# Mutating an antibody Fv against a bacterial ArsR family transcriptional regulator

Target, a bacterial ArsR family transcriptional regulator: MPTMLPLLGQDACGLELARPAIEADAAEALALRVKALADPTRLRLLSIVAAAEAGEACVCDLTEPVGLSQPTVSHHLRVLTDAGFLERTKRGTWAYYRLVDGSLDALTARIAAI

Starting Fv, numbered sequentially along each chain: VH: QVQLQESGPGLVKPSETLSLTCTVSGFSISGNNWHWVRQAPGKGLEWLGVIFDDGFTYYNTPFTSRLTISVDTSKNQFSLKLSSVTAADTAVYYCARLGGSEGDHWGQGTLVTVSS VL: EIVLTQSPDFQSVTPKEKVTITCRASQSVRSGLHWYQQKPDQSPKLLIKHASTLLSGIPSRFSGSGSGTDFTLTINSLEAEDAATYYCQQTRRYPFTFGQGTKLEIK

In silico complex, binder last:
């Protein structure tokens, strides 16, 4: 059974698709992930975390490289975490962040599939 | 206590579609990424694909034309369909939640035999 | 695709001895390399994530090291229960891949 948007007068709108287009919910989810990366500071934080020799970084070590206050850095890290690019682990009073493996590849694949 | 359990027919005829369901209990399927891995008898582990929390899928290259992974949030389940199977698709199939901060969660595995 | 090559394929080992298993990646996986143990008729069990982080409940005789392309799993004093097949896995790039496995037996 084909799934079609209800349209007034299908003869008047003759658009035909060679393959399914991205659905509205999927487009919203993708846009949220892209928005999370559309910021120079967040790109730098991701790069630093991904490049860390231990594979993770404490929030305490991220403020100096980007030259921002800890509350500002923590906000950016939360945006990246909520978008699925970072994983947060608390150790004592400090939060540690690690790049979610494969998350950037998955985003690239989603964009390419548009 | 998080549990994953595979279910589906253990015998599938060549050229037909292998269909499996993974039932997740003790944990919500929403907000997580779910994987399928298989292992042919006496062989190593082979990653098949993942479905992300937004419904996007990524399949291992040999399976891009034959594999479909889907989720049913109302049943807390995700599923695998592999079309046009041959004897080479005989394997134990595992569903898994990989990469959590607590480690992984794997199903017990279910053997699917492709035979006439 | 990133190919993981383990060495050795098979090893028969005396209890209490040190065992070393290596995994080489065809291109850098940074620290995105993980080690699994699988006993017959069981699901794989994650031992070490991100090259060197030991999972809770895993005996301290297990350790991992390496980054980039060369990784090592070490069992410092082998116990009889460690007889199993061991796999490395990379998650740096999709598709995720596993090494071919290393089977350990007790002499």
């Amino acid at each position: 059974m084909p799934t079609m948007l209800p349209l007034l007068g299908q003869d008047a709108c003759g658009l035909e698709l060679a393959r399914p287009a991205i659905e509205a919910d999927a487009a919203e989810a993708l846009a949220l992930r892209v928005k999370a990366l559309a910021d120079p500071t967040r790109l730098r934080l991701l790069s630093i975390v991904a490049a860390a020799e231990a594979g993770e970084a404490c929030v305490c070590d991220l403020t100096e490289p980007v030259g921002l206050s800890q509350p500002t850095v923590s906000h950016h890290l939360r945006v990246l975490t909520d978008a699925g690019f970072l994983e947060r682990t608390k150790r004592g009073t400090w939060a540690y962040y690690r790049l979610v493996d494969g998350s950037l590849d998955a985003l690239t694949a989603r964009i390419a599939a548009i | 206590q998080v549990q994953l359990q595979e279910s589906g027919p253990g015998l599938v005829k060549p050229s037909e579609t292998l269909s499996l369901t993974c039932t997740v209990s003790g944990f919500s399927i929403s907000g997580n990424n779910w994987h399928w891995v298989r292992q042919a008898p006496g062989k190593g582990l082979e990653w098949l694909g993942v479905i992300f929390d937004d419904g996007f899928t990524y399949y291992n290259t040999p399976f891009t034309s034959r594999l479909t992974i889907s989720v049913d949030t109302s049943k807390n389940q995700f599923s695998l369909k592999l079309s046009s199977v041959t004897a080479a698709d005989t394997a134990v199939y595992y569903c898994a939640r990989l990469g959590g901060s607590e480690g992984d969660h794997w199903g017990q595995g279910t053997l699917v035999t492709v035979s006439s | 695709e990133i190919v993981l090559t383990q060495s050795p394929d098979f090893q028969s080992v005396t209890p209490k001895e040190k065992v070393t298993i290596t995994c080489r990646a065809s291109q850098s996986v940074r620290s995105g390399l993980h080690w699994y143990q699988q006993k017959p008729d069981q699901s794989p069990k994650l031992l070490i994530k991100h090259a060197s982080t030991l999972l809770s409940g895993i005996p301290s005789r297990f350790s991992g090291s390496g980054s980039g392309t060369d990784f090592t799993l070490t069992i410092n004093s082998l116990e009889a229960e460690d007889a199993a097949t061991y796999y490395c896995q990379q998650t740096r790039r999709y598709p995720f891949t596993f090494g071919q496995g290393t089977k350990l037996e007790i002499k």

All structures and binding outcomes here were predicted, not measured.

## Trial 1

For this binder, R to N at VL position 30 with S to T at VL position 31 was predicted to help binding. VL R30 had only grazed target A50, whereas N30 hydrogen-bonded to the backbone of target A52. VL S31 had brushed target G55 and R98; T31, with its extra methyl group, packed against the first and hydrogen-bonded to the second. VL S67 and R92 also gained backbone bonds to target E53 and A50, respectively. Neither mutation could be credited alone, and both were carried forward in the new parent.

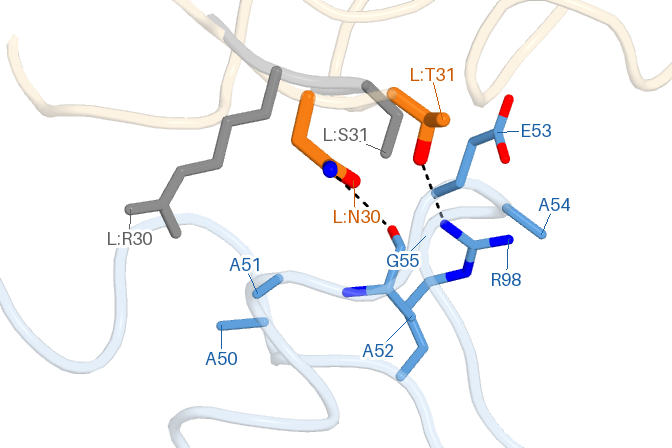
R to N at VL position 30 and S to T at 31 near target A50 to G55 and R98, with old side chains gray, new ones orange and target residues blue. Dashes in these pictures mark polar contacts in a single prediction; only those that persist from model to model count as bonds in the text.

## Trial 2

The variant with D to N at VH position 54 and Y to E at VL position 94 looked like a far worse binder than the parent in the prediction. VH D54 had formed salt bridges with target R33 and R110, and VL Y94 had rested against target G102 and D105. The variant could not be placed reliably. Removing a charge between two arginines and adding an acid beside an aspartate were both plausible causes.

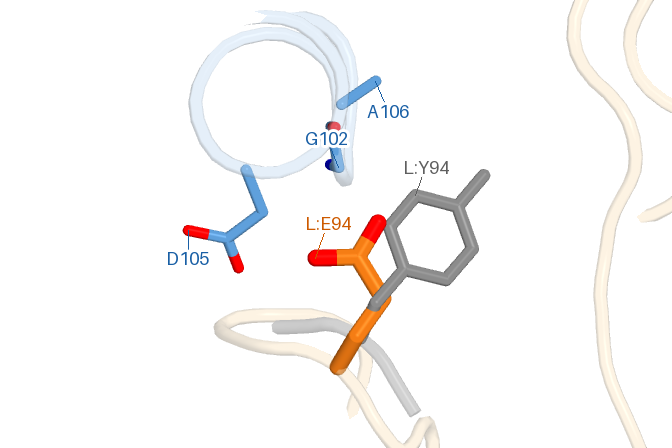
Y to E at VL position 94, with target G102, D105 and A106.

## Trial 3

Next came D to E at VH position 54 and R to K at VL position 92. Together they badly hurt predicted binding. In the parent, VH D54 bridged target R33 and R110, while VL R92 hydrogen-bonded to the backbone of target A50. No dependable complex emerged although both charges were preserved, suggesting that side-chain length or shape mattered at one site or both.

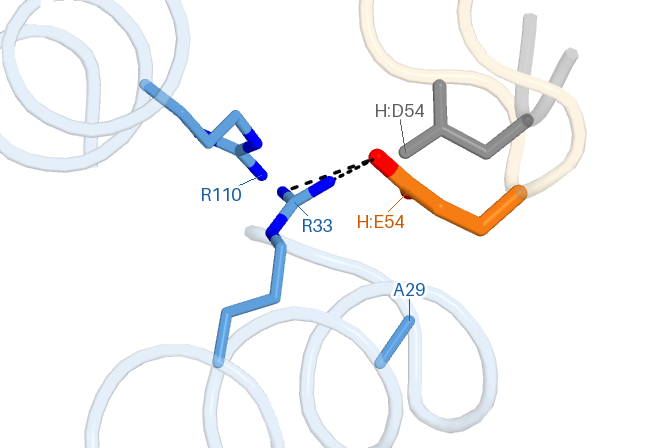
D to E at VH position 54, with target A29, R33 and R110.

## Trial 4

I counted R to S at VL position 93 as a loss for predicted binding. VL R93 had lain against target D105 and formed a salt bridge with it, while serine scarcely reached it. This acid on the target helix appeared to need a long, positively charged partner.

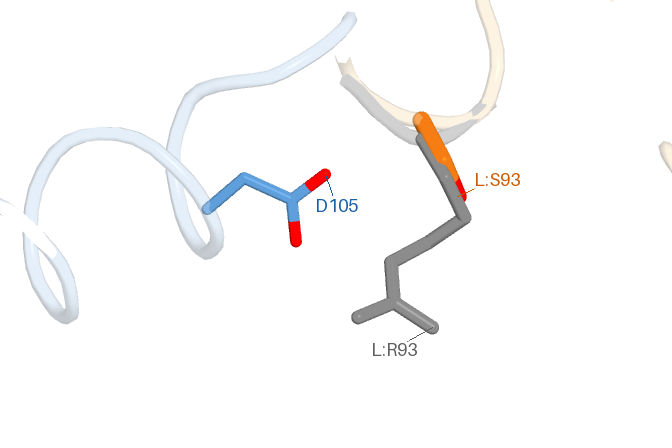
R to S at VL position 93, with target D105.

## Trial 5

For this binder, R to G at VL position 92 with Y to R at VL position 94 was predicted to hinder binding severely. The mutations removed the side chains that had bonded to the backbone of target A50 and covered target G102 and D105. Either loss could have mattered, but the new arrangement was too uncertain to interpret.

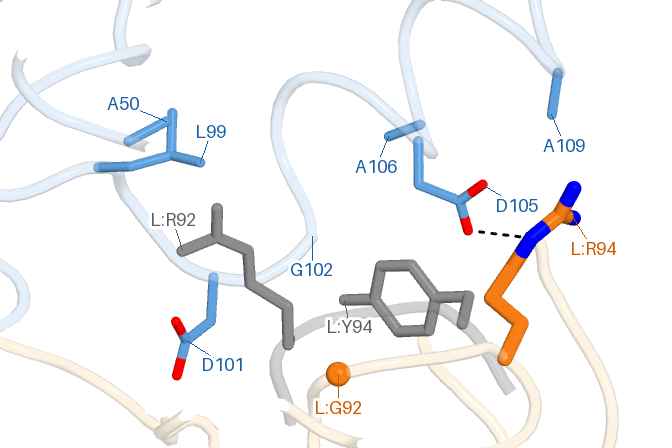
R to G at VL position 92 and Y to R at 94, near target A50, D101, G102 and D105.

## Trial 6

The variant with G to S at VL position 32 was modelled as a better binder than the parent. VL G32 had made only glancing contact with target D101, whereas serine hydrogen-bonded to it. A small hydroxyl probably gave the acid a partner without crowding its neighbours. This variant became the parent.

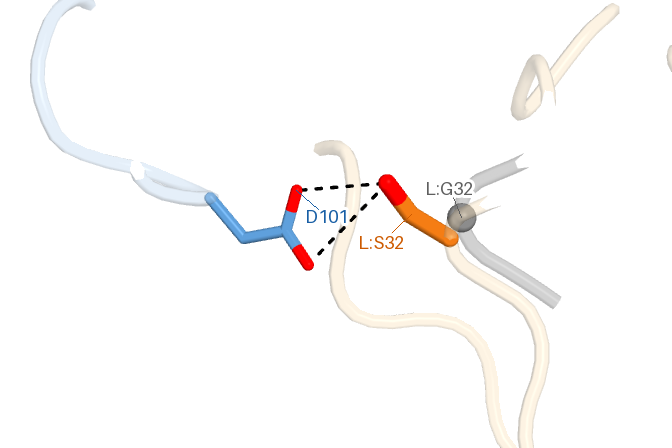
G to S at VL position 32, with target D101.

## Trial 7

This trial paired Y to R at VH position 58 with N to Y at VL position 30. Predicted binding fell sharply. VH Y58 had leaned on target A109, and VL N30 had bonded to the backbone of target A52. With no trustworthy structure, I could only infer that arginine suited the alanine poorly or that tyrosine was too bulky beside the target loop.

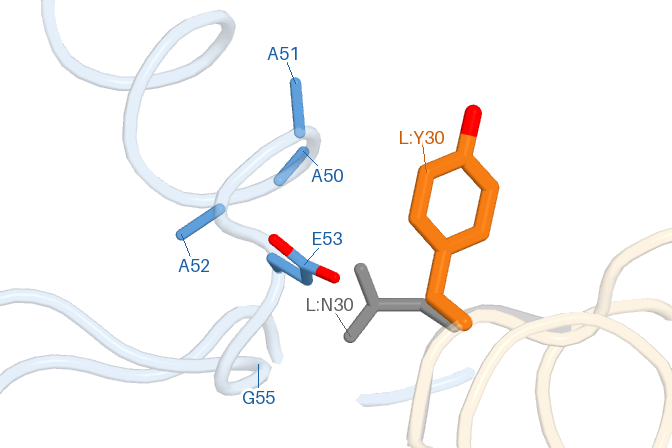
N to Y at VL position 30, with target A50 to E53 and G55.

## Trial 8

I counted N to K at VL position 30 as a large loss for predicted binding. The hydrogen bond from VL N30 to the backbone of target A52 disappeared, and lysine merely skimmed target A50, A51 and A52. VL T31 lost its packing against target G55, and VL S67 its bond to target E53. A salt bridge gained between VH D53 and target R33 did not compensate. A short amide seemed to fit this backbone better than a long cation, consistent with trial 1.

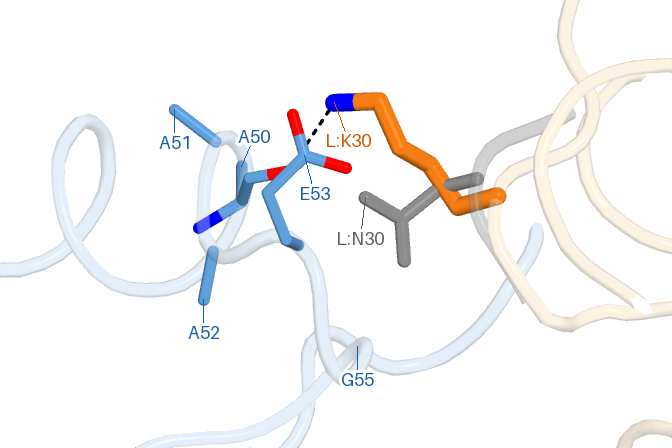
N to K at VL position 30, with target A50 to E53 and G55.

## Trial 9

For this binder, F to Q at VH position 56 with H to W at VL position 50 greatly hindered computed binding. VH F56 had covered target A109 and R110, and VL H50 had sat against target R98. The variant found no convincing placement. Glutamine may have offered too little nonpolar surface, or tryptophan too much bulk.

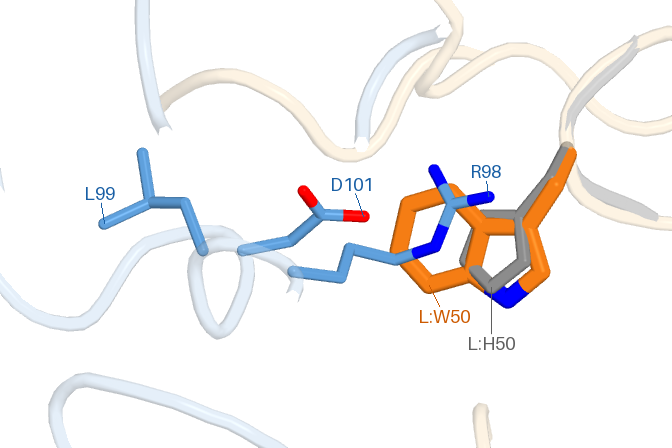
H to W at VL position 50, laid onto the parent's pose, with target R98, L99 and D101.

## Trial 10

The variant with S to Y at VL position 32 and T to R at VL position 91 looked like a worse binder than the parent when modelled. Both old residues had hydrogen-bonded to target D101. VL Y32 instead packed against target R98 and L99 and bonded to the latter's backbone, while VL R91 formed a salt bridge with target D101. Other contacts appeared too, but VL S67 and R92 lost their backbone bonds to target E53 and A50. The larger side chains may have won local contacts at the expense of the neighbouring fit.

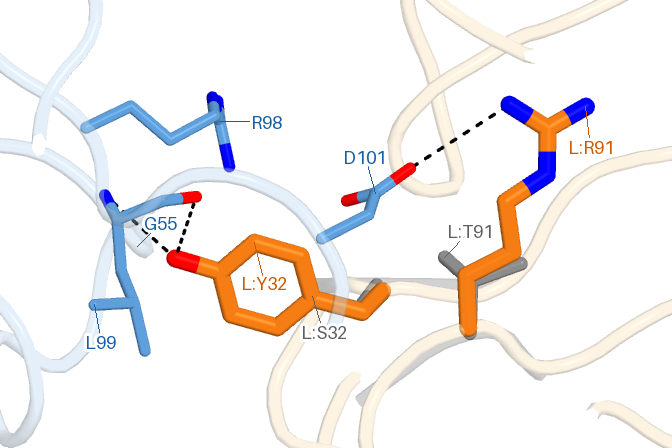
S to Y at VL position 32 and T to R at 91, with target G55, R98, L99 and D101.

## Trial 11

Next were F to W at VH position 56 and R to K at VL position 92. They hurt predicted binding severely, leaving no reliable structure. Tryptophan may have been too large against target A109 and R110, or lysine may have failed to reproduce arginine's bond to the backbone of target A50. All three variants replacing VL R92 had fared very poorly, though each carried a second mutation.

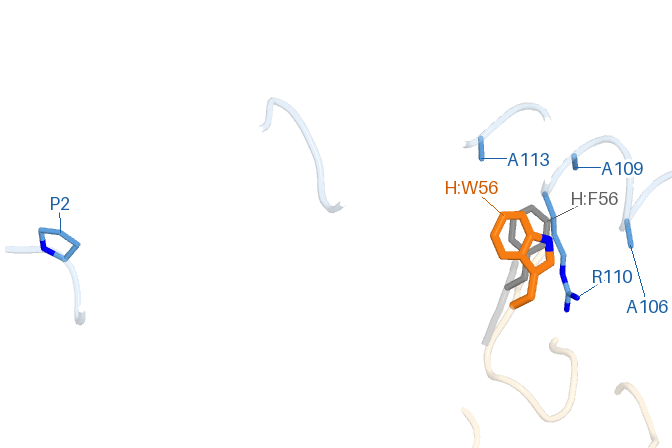
F to W at VH position 56, near target A106, A109, R110 and A113.

## Trial 12

I counted D to A at VH position 104 with Y to L at VL position 94 as a win for predicted binding. VL L94 kept tyrosine's packing against target G102 and D105 and the backbone hydrogen bond to the latter, and added target A106. A branched, nonpolar side chain plausibly nestled better against that helix. VH position 104 had no consistent target contact before or after, so any effect there was presumably indirect.

Elsewhere, VH D53 and D54 gained contacts with target R33, and VH S101 with target E87, while VL S32 and S67 lost their bonds to target D101 and E53. Both mutations entered the parent, their separate contributions unknown.

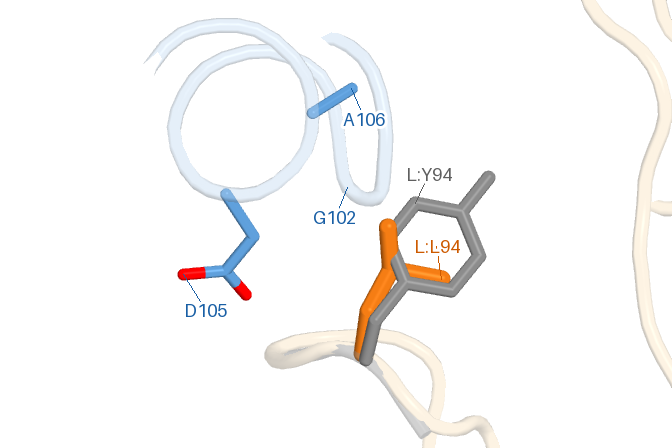
Y to L at VL position 94, with target G102, D105 and A106.

## Trial 13

For this binder, S to N at VL position 32 was predicted to be roughly binding-neutral. VL S32 now only brushed target D101, and asparagine restored the hydrogen bond. However, VL N30 and T31 lost their bonds to target A52 and R98, and VH D53 its salt bridge with target R33. Gains and losses apparently cancelled, and the parent kept serine.

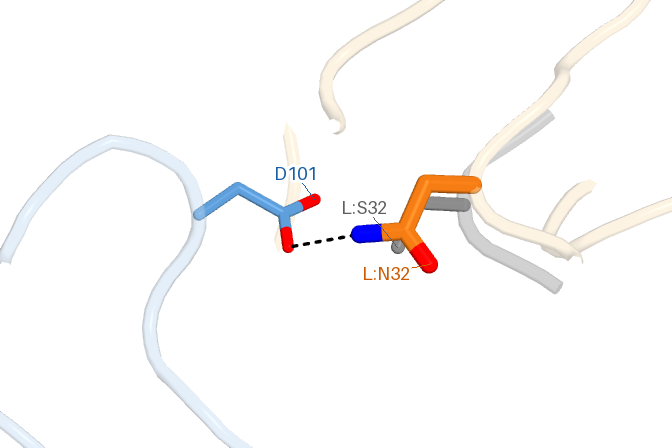
S to N at VL position 32, with target D101.

## Trial 14

The variant with Y to R at VH position 58 and L to Y at VL position 94 was modelled as a far worse binder than the parent. VH Y58 had contacted target A109, and VL L94 target G102, D105 and A106; the new contacts could not be established. Earlier parents had tolerated VL Y94, so suspicion fell on VH R58, shared with trial 7 but never tested alone.

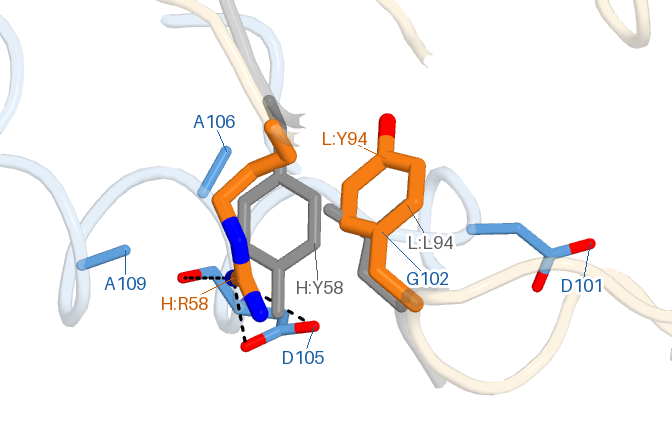
L to Y at VL position 94 and Y to R at VH position 58, near target G102, D105, A106 and A109.

## Trial 15

This trial combined two reversions, A to D at VH position 104 and T to S at VL position 31. They hurt predicted binding. VL T31 had bonded to target R98, whereas S31 bonded to the backbone of target E53, and VL N30 and R92 lost their bonds to target A52 and A50. Threonine may have helped hold this region in register, although an indirect effect of VH D104, again without lasting target contact, remained possible.

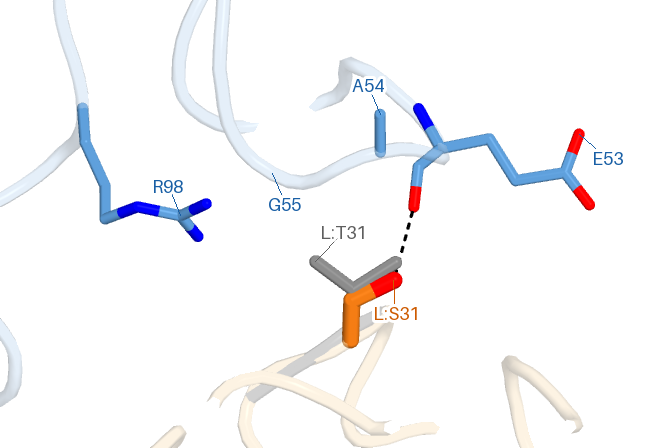
T to S at VL position 31, with target E53, A54, G55 and R98.

## Trial 16

I counted F to L at VL position 96 as about neutral for predicted binding. VL F96 had packed against target D101, while the smaller leucine made no persistent contact. New hydrogen bonds from VL S32 to target D101, and between the backbones of VL R92 and target G102, may have offset the loss. The parent kept phenylalanine.

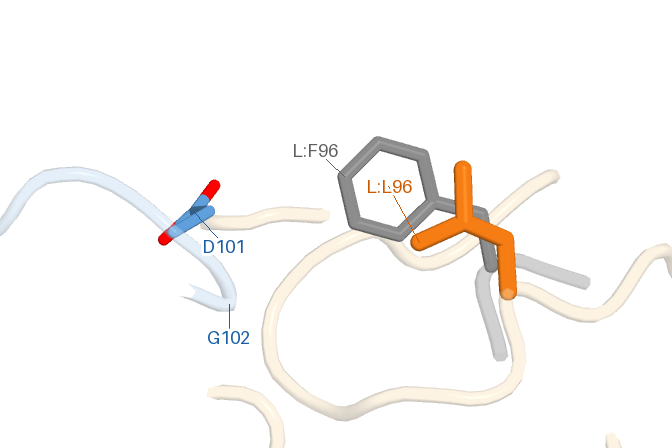
F to L at VL position 96, with target D101 and G102.

## The final design and the target's preferences

The best design came from trial 12 and carried VL N30, T31, S32 and L94 with VH A104. It was predicted to bind far better than the starting Fv, with moderate confidence in its interface.

Final sequence: VH: QVQLQESGPGLVKPSETLSLTCTVSGFSISGNNWHWVRQAPGKGLEWLGVIFDDGFTYYNTPFTSRLTISVDTSKNQFSLKLSSVTAADTAVYYCARLGGSEGAHWGQGTLVTVSS VL: EIVLTQSPDFQSVTPKEKVTITCRASQSVNTSLHWYQQKPDQSPKLLIKHASTLLSGIPSRFSGSGSGTDFTLTINSLEAEDAATYYCQQTRRLPFTFGQGTKLEIK

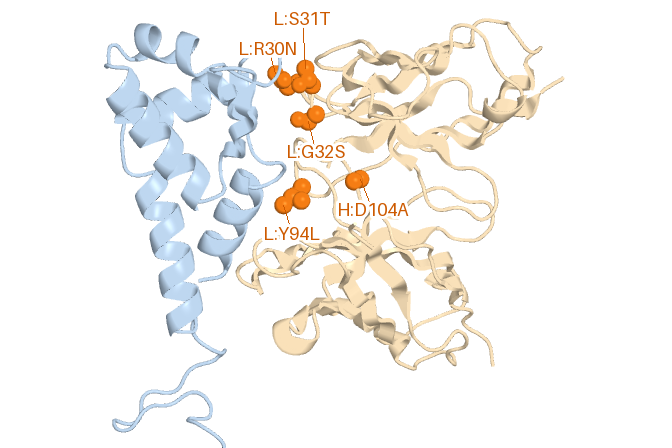
The whole final complex, with the target pale blue, the binder pale orange and side chains that differ from the start as orange spheres.

Along the target's helical surface, the predictions favored complementary charges beside nonpolar packing: VH D53 and D54 at target R33, VH D54 at target R110, and VL R93 at target D105. Aromatic VH F52, F56 and Y58, joined by VL L94, covered target A106 and A109. Around target A52, R98 and D101, they favored compact polar side chains at VL positions 30, 31, 32 and 91, with VL H50 against target R98 and VL R92 reaching the backbone of target A50. VL N32 and L96 were tolerated.

Single mutations argued against lysine at VL position 30 and serine at VL position 93. Less directly, paired mutations argued against adding bulk near target R98 and D101, placing charges at VH position 58 or VL position 94, and replacing VH D54, VH F56 or VL R92, even conservatively.